Side-chain swaps in a minibinder against a bacterial phosphoenolpyruvate synthase regulatory protein

The target was a bacterial phosphoenolpyruvate synthase regulatory protein, possibly just one domain of it. The site was a mostly helical surface with a short strand alongside, where nonpolar side chains lay among polar groups and arginines. The binder was a helical miniprotein of 84 residues. Every structure here was a prediction, and every effect on binding was estimated from those modelled complexes, with nothing measured.

Target sequence: MHFALDNDDGARTRHYNAADIILVGVSRSGKTPTSLYLALQFGIRAANYPLTEDDLYDNQLPKALREHKDKLFGLLIDTDRLVKIRQERRAGSRYSSYQQCQQEQRAIQGIYITHGIPSLDVSEMSVEEIATRILQMTGLKRRIG

Starting binder: PSEDEEEFEELIEEALDVARAVIRQRREAARKNGDGDDADDFLSEEGFDRLMEHIEGIFLSDDMTREMLRRFTERFREVVRENQ

Predicted starting complex, target first:
């Protein structure tokens, strides 16, 4: 069985084409557990795009996402919570600083607004609550069960 | 072990915790409906293979290494077996 062990642009492109929804957000914003919950519980084909500082240069969508605008759903997390999560791994770095985290979240929110991407602040929500709210907001239907 | 590797290991553990919770929830729902025969498609060999193909895409889109994906796959299969 070909397990798609290639990590090139071709594999990602096929996955995004097949996806029902693409979750966007910074690392540690809950994308992966939420995607897994959607897949396991509801049979929804979820994909992820981890937004990085390089993606936030201007108000443009990353190139990989531009053909999939109708599938995007944005995650936002409180700056304070993001700082705490990042400090647990890299305390004292610019990566975990309040200023950097705030700048990233504001830039990300700007992208969501500019491109009409539905979004959700997930700071106080469980994975189950996030997934349920995504279904309510997008109208996606479960495929299993 | 680098800090990046430690972060990936925690992501895998979080993903497995989600998997355990979903399996438990689906089994509980099937028991309440009195239908425990074929409620969970991913517990069949064919359904599991389809699900793993999709889960691979989730992990690859998060820039996980192939080794981490292999470790998750083995552990997830064990979680499924433990809950059959």
């Amino acid at each position: 069985m070909h397990f798609a062990l290639d990590n090139d642009d071709g594999a990602r492109t096929r996955h995004y084409n097949a996806a029902d929804i693409i979750l966007v957000g910074v690392s540690r914003s809950g994308k992966t557990p939420t995607s897994l919950y959607l897949a396991l519980q509801f049979g929804i084909r979820a994909a992820n795009y981890p937004l990085t500082e390089d993606d936030l240069y201007d108000n443009q969508l990353p190139k990989a996402l531009r053909e999939h605008k109708d599938k995007l759903f944005g995650l936002l997390i409180d700056t304070d919570r993001l700082v705490k999560i990042r400090q647990e791994r890299r305390a004292g770095s610019r990566y975990s600083s309040y200023q950097q985290c705030q700048q990233e979240q504001r830039a990300i929110q700007g992208i969501y607004i500019t491109h009409g991407i539905p979004s959700l602040d997930v700071s106080e929500m469980s994975v189950e609550e996030i997934a349920t709210r995504i279904l309510q907001m997008t109208g996606l239907k479960r495929r299993i069960g | 072990p680098s800090e990046d590797e430690e972060e990936f290991e925690e992501l895998i553990e979080e993903a497995l915790d989600v998997a355990r919770a979903v399996i438990r929830q689906r089994r509980e729902a099937a028991r309440k409906n009195g239908d425990g025969d074929d409620a969970d498609d991913f517990l069949s060999e064919e359904g599991f293979d389809r699900l793993m193909e999709h889960i691979e895409g989730i992990f690859l889109s998060d820039d996980m290494t192939r080794e981490m994906l292999r470790r998750f796959t083995e552990r997830f299969r064990e979680v499924v077996r433990e809950n059959q």

At the start, the binder's first helix laid V18 and V22 against target P33, L36, Y37 and L40, while its acidic residues paired with target arginines. The second helix ran past target S35 and R45 to a loop near target N48. Each variant was built on the running best and compared with it.

The variant I58V scored level with the starting design. In the second helix, isoleucine had rested against target S35, and the smaller valine touched T32 and L36 as well. Elsewhere, binder D63 lost its salt bridge to target R12, so gains and losses may have cancelled. Isoleucine stayed.

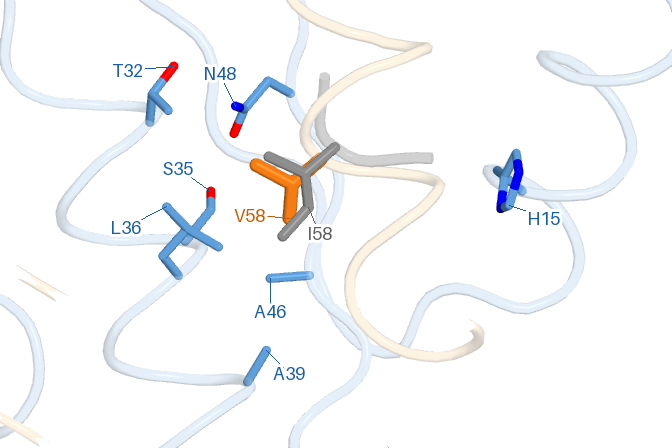
I58V is shown near target T32, S35 and L36, with the old side chain in gray, the new one in orange and target residues in blue. These views use one predicted model apiece and draw its polar contacts as dashes; the text counts only contacts that most of the models share.

E3Q+R26V was far less likely to bind, by the model, and was dropped. In the first helix, E3 had only grazed target R89 and R90, while R26 had hydrogen-bonded to the backbone of target Q41. Valine's side chain cannot make that bond, but the variant could not be placed reliably, and neither swap could be singled out.

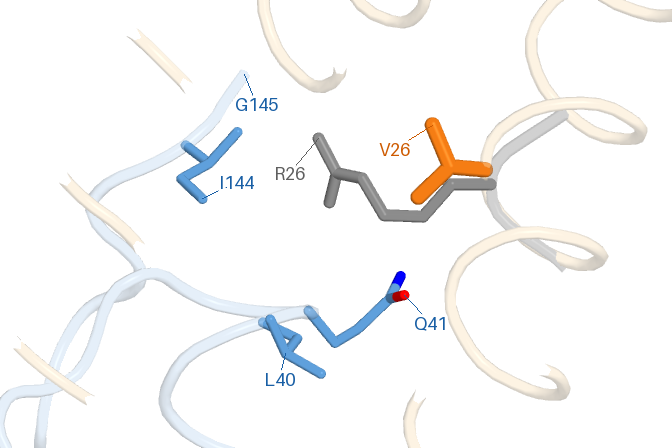
R26V is shown with target L40, Q41, I144 and G145.

H54N+G57L came out ahead in the prediction and became the running best. Both swaps lay in the second helix. Asparagine kept the histidine's contact with target R45. Glycine had hardly reached target H15, whereas leucine settled against H15, A19, R45, A46 and A47. Filling that space with a nonpolar, helix-friendly side chain was the likelier source of the gain, though neither swap was tested alone.

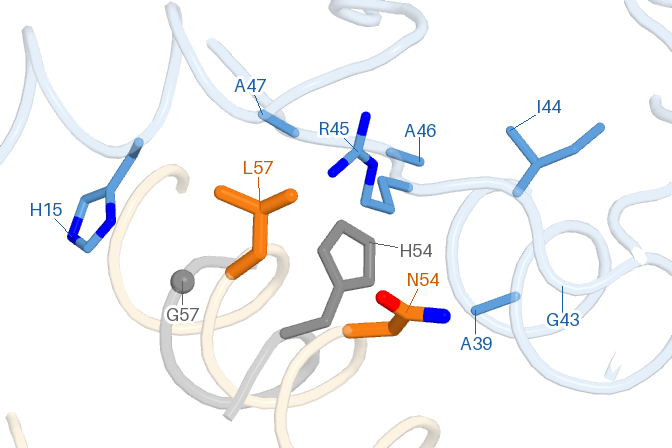
H54N+G57L is shown with target H15, R45, A46 and A47.

L11E+R26A scored below the running best and was discarded. Binder L11, in the first helix, had leaned on target T32, which glutamate only brushed. Alanine at 26 removed a positive charge near target R142, but also the hydrogen bond to the Q41 backbone. Either lost contact could have outweighed any relief from repulsion.

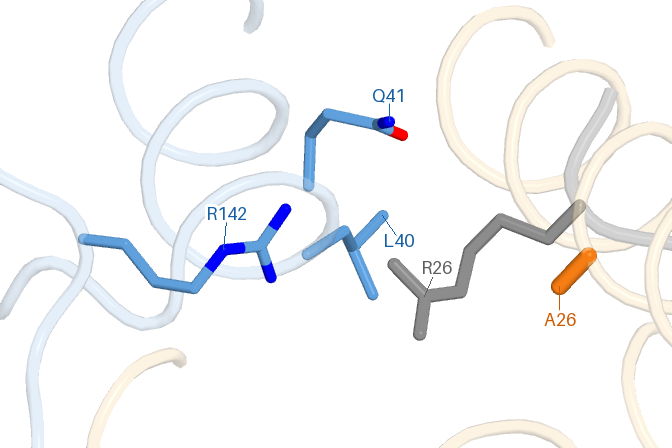
R26A is shown with target L40, Q41 and R142.

A15L was predicted to bind better, and it was carried forward. This first-helix alanine had scarcely reached target L36, while leucine lay against T32, P33 and L36. As a lone swap, it earned the credit, probably by covering nonpolar surface that a methyl group was too short to reach.

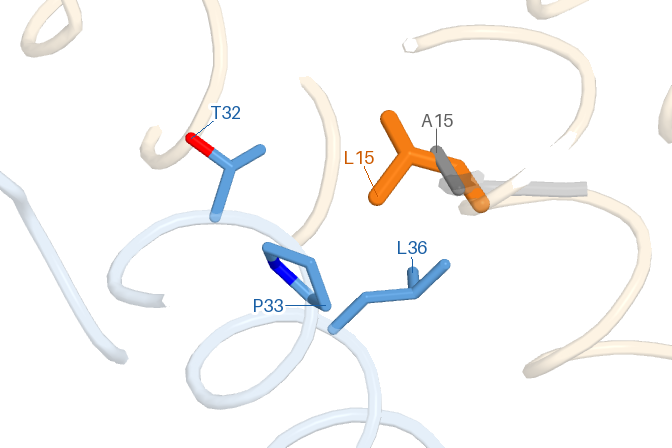
A15L is shown with target T32, P33 and L36.

With R26I+D63Y, the design fell far behind in the prediction. Binder D63, in the loop after the second helix, had touched target P50. Tyrosine added L5 and R12, with a hydrogen bond to the latter. Isoleucine at 26, however, gave up the bond to the target Q41 backbone. That loss was a plausible but unproven cause, and both swaps were dropped.

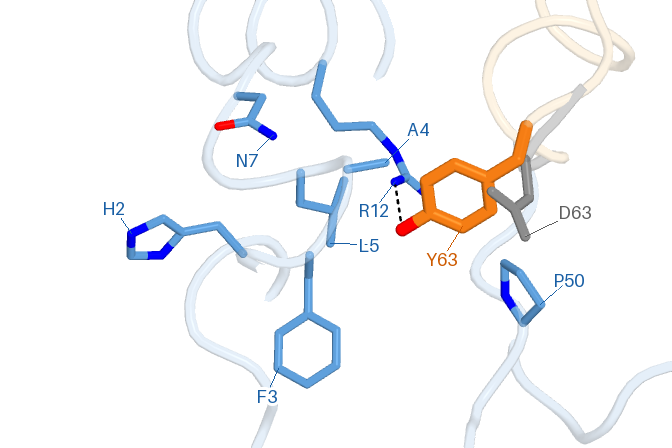
D63Y is shown with target F3, L5, R12 and P50.

D62G was predicted to bind far worse and was rejected. This loop aspartate had hydrogen-bonded to target T32 and N48, and with glycine the model found no dependable placement for the binder. The aspartate seemed to be an anchor tying the loop to both the target's helix and its strand.

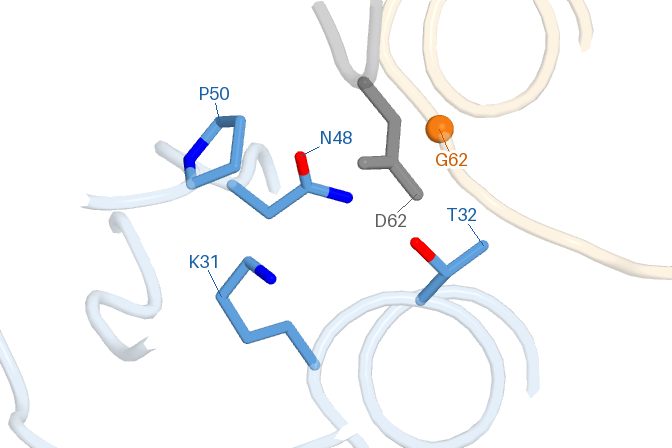
D62G is shown with target K31, T32, N48 and P50.

I58F left the predicted binding about unchanged. Where isoleucine had met target S35, the bulkier ring lay against H15, A18, A19, R45 and A47. The binder moved, gaining a salt bridge from E10 to target R28 but losing R26's hydrogen bond and the contact between I55 and target L36. This looked like an even trade, and isoleucine remained.

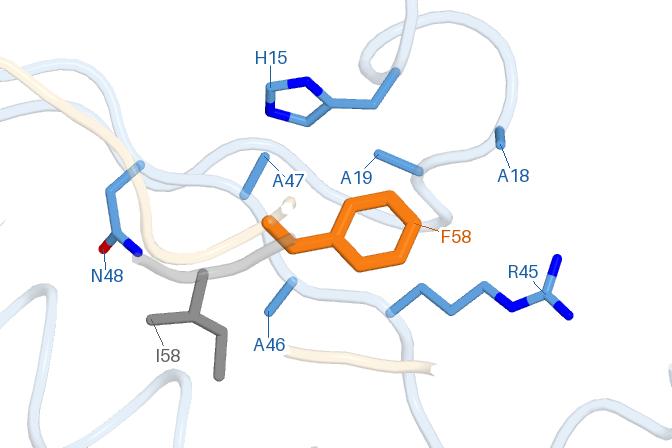
I58F is shown with target H15, A18, A19, R45 and A47.

L51S+S61T scored above the running best and replaced it. In the second helix, serine at 51 gave up most of leucine's contact with target A39 and L40. Threonine at 61 kept serine's hydrogen bond to the target N48 backbone and extended its packing from A47 to H15, Y16 and N48. Binder R26 also gained a bond to the target L40 backbone. Threonine's extra methyl offered a reasonable explanation, but the swaps were never separated.

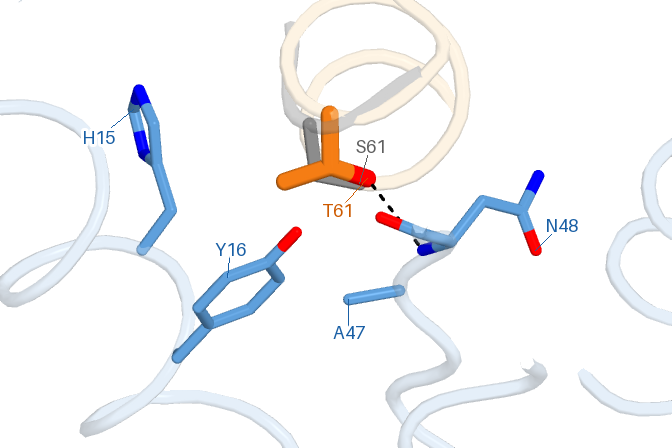
S61T is shown with target H15, Y16, A47 and N48.

The model rated L60R+D63E much less likely to bind. Binder L60, late in the second helix, had rested on target H15, and arginine lost that contact. Neither acid at 63 held the target. The binder slid, pulling its E14 and L15 off target P33, and the pair was set aside.

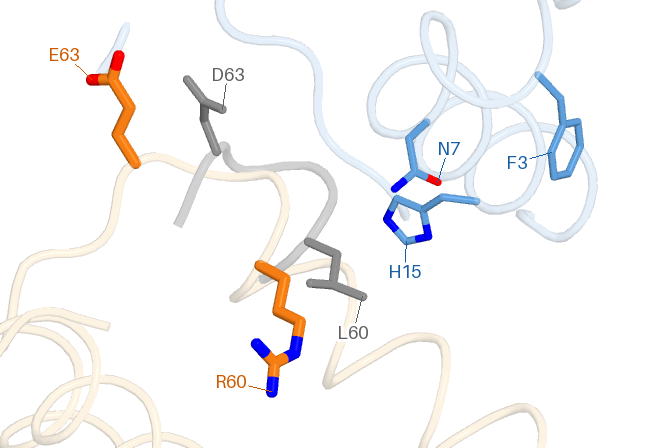
L60R+D63E is shown with target F3, N7 and H15.

T65N came out even in the prediction and was not kept. This loop threonine had only skimmed target F3, and asparagine made no lasting contact, so there was apparently little to lose.

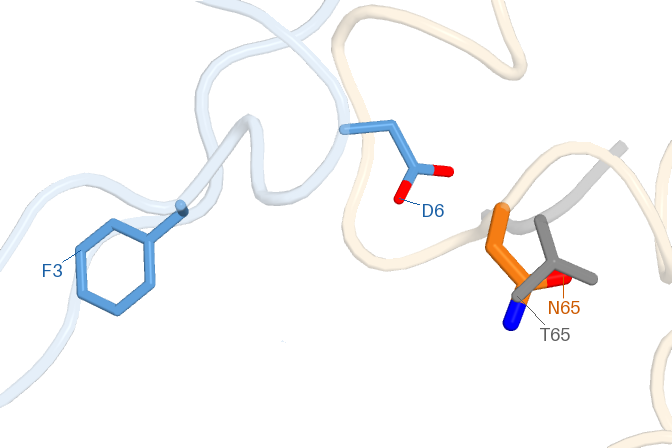
T65N is shown with target F3 and D6.

L15T+D62Q scored far below the running best and was discarded. The smaller, more polar threonine kept target L36 but let go of T32 and P33. Glutamine at 62 still hydrogen-bonded to target T32, but no longer to N48. Each swap thinned a contact that an earlier variant had shown to be useful, so both may have contributed.

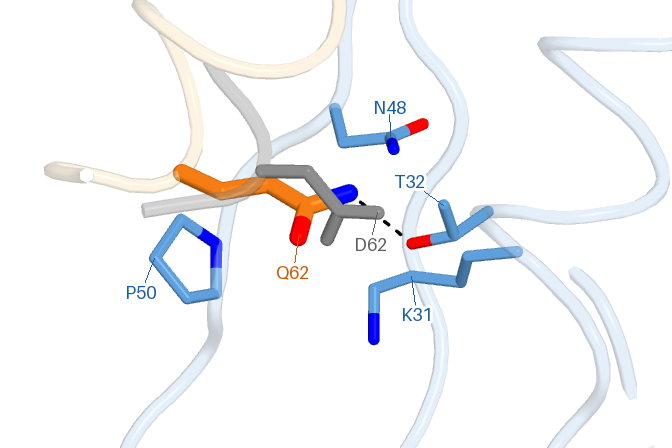
D62Q is shown with target K31, T32, N48 and P50.

L60R+M64A was about as likely to bind as the running best, by the model. Here arginine stayed against target H15, as leucine had. Alanine in the loop lost methionine's contact with target T32, while binder R26 gained a hydrogen bond to target Q41. Neither swap was retained.

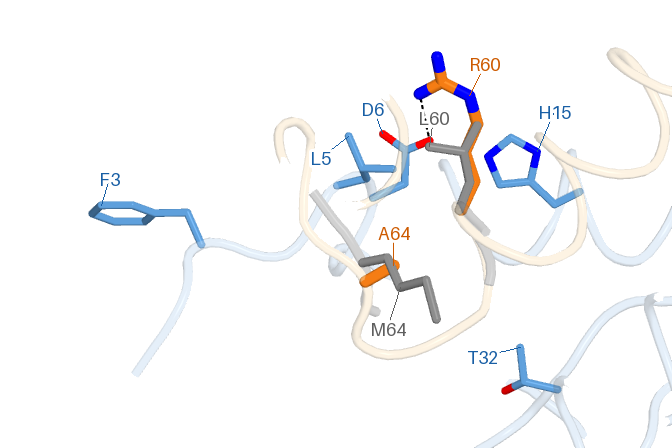
L60R+M64A is shown with target F3, H15 and T32.

L60R alone was predicted to bind far worse, and leucine stayed. The contact with target H15 vanished, and the binder took up a different position altogether. Arginine at 60 had thus done badly whenever that contact was lost, but the contacts did not explain why it survived alongside M64A.

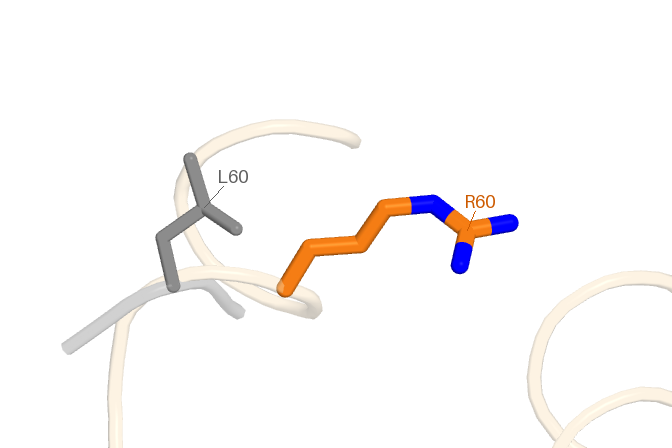
L60R is shown with the old binder laid onto the new pose and no target residue near enough to draw.

D63N+R66L came out far behind in the prediction and was dropped. Position 63 had no stable contact before or after, and R66, in the third helix, had only brushed target M1. Yet the binder moved, taking its E14 and L15 away from target P33. The local contacts did not account for so large an effect.

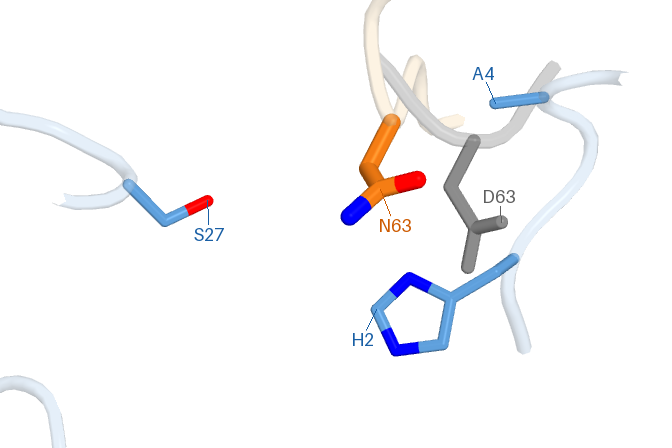
D63N is shown near target H2, A4 and S27, with the old binder laid onto the new pose.

I58Q+D62H also scored far below the running best. It put a polar amide where isoleucine had met target S35 and L36, and a bulky ring where aspartate had bonded to target T32 and N48. No trustworthy complex emerged, and the pair was rejected. Losing D62 might have been enough, judging by the glycine variant.

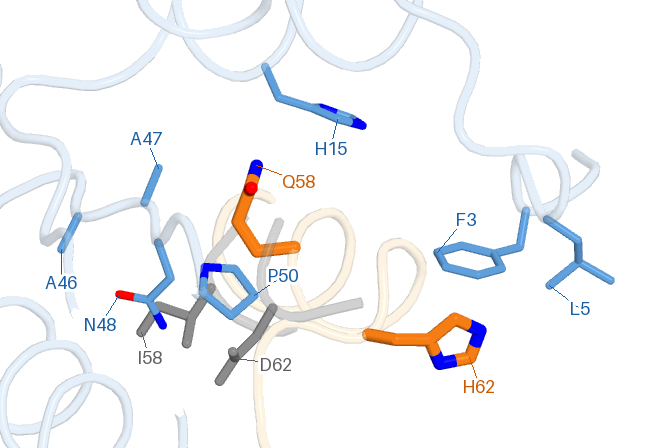
I58Q+D62H is shown near target H15, A47, N48 and P50, with the variant laid onto the earlier design's pose.

D63E alone was predicted to bind about equally well and was not adopted. Unlike aspartate, the longer glutamate reached target F3, S27 and P50 and hydrogen-bonded to S27, to no evident benefit. This pointed to L60R as the likelier problem in their earlier pairing.

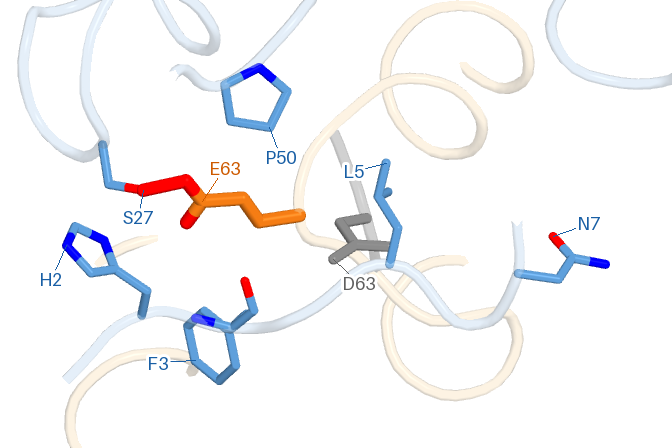
D63E is shown with target F3, S27 and P50.

A21L+D63E scored on a par with the running best, which stood. Leucine in the first helix reached target Y37, where alanine had made no lasting contact. Glutamate this time only grazed target R12, suggesting that it had no settled partner.

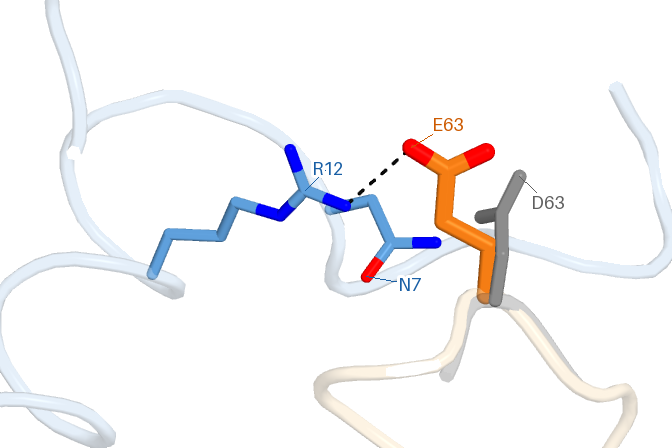
D63E is shown with target N7 and R12.

D38E+R66Q made little difference to the predicted binding and was left out. Binder D38, in the loop after the first helix, had lightly touched target G145, as R66 had target M1. Both replacements lost these faint contacts, which apparently contributed little.

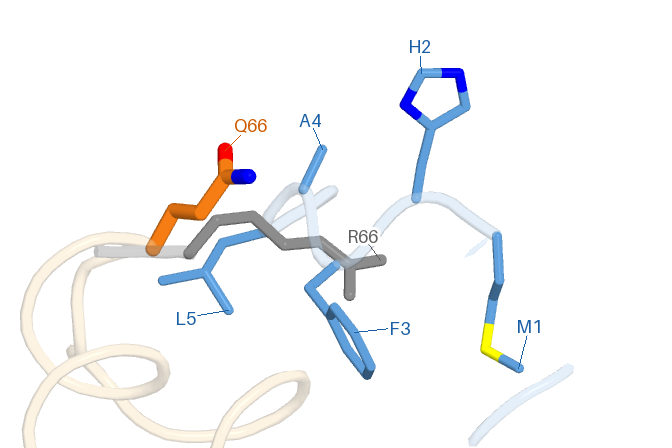
R66Q is shown with target M1, H2 and F3.

The best design overall was A15L+L51S+H54N+G57L+S61T. It was predicted to bind far better than the starting design, and its interface was modelled with confidence.

Final binder: PSEDEEEFEELIEELLDVARAVIRQRREAARKNGDGDDADDFLSEEGFDRSMENIELIFLTDDMTREMLRRFTERFREVVRENQ

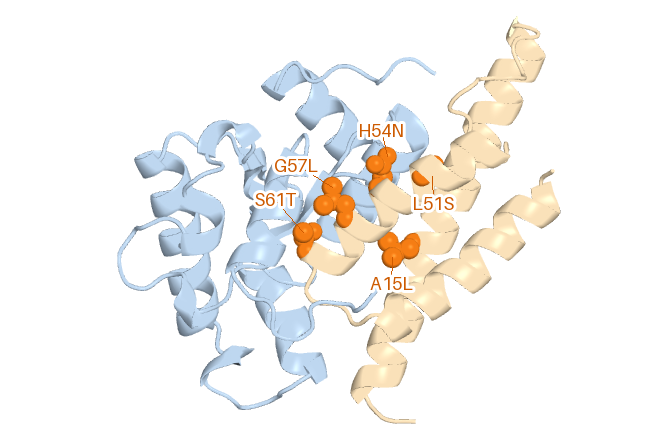
The final complex is shown with the target in pale blue, the binder in pale orange and side chains that differ from the start as orange spheres.

For this target, the predictions favored nonpolar cover over the helix bearing T32, P33, L36, Y37 and L40. Leucine at binder position 15 had the clearest support, beside the untested V18 and V22. Around target H15 and the neighboring strand, they favored leucine at 57 and threonine at 61, each introduced with a partner swap, and keeping leucine at 60. Position 58 accepted nonpolar side chains of different sizes.

Among polar contacts, the predictions favored aspartate at binder position 62, bridging target T32 and N48. Arginine at 26, bonded to the target backbone at L40 and Q41, also seemed worth keeping, although it was only ever replaced in paired swaps. Binder E7 and E10 supplied acidic partners for the target's R28 and R89 patch but were never varied. The changes to avoid, by the model, were replacing D62 or R26, putting a small side chain at 15, introducing arginine at 60 and combining D63N with R66L. Extra contacts from positions 21 and 63 brought no predicted gain.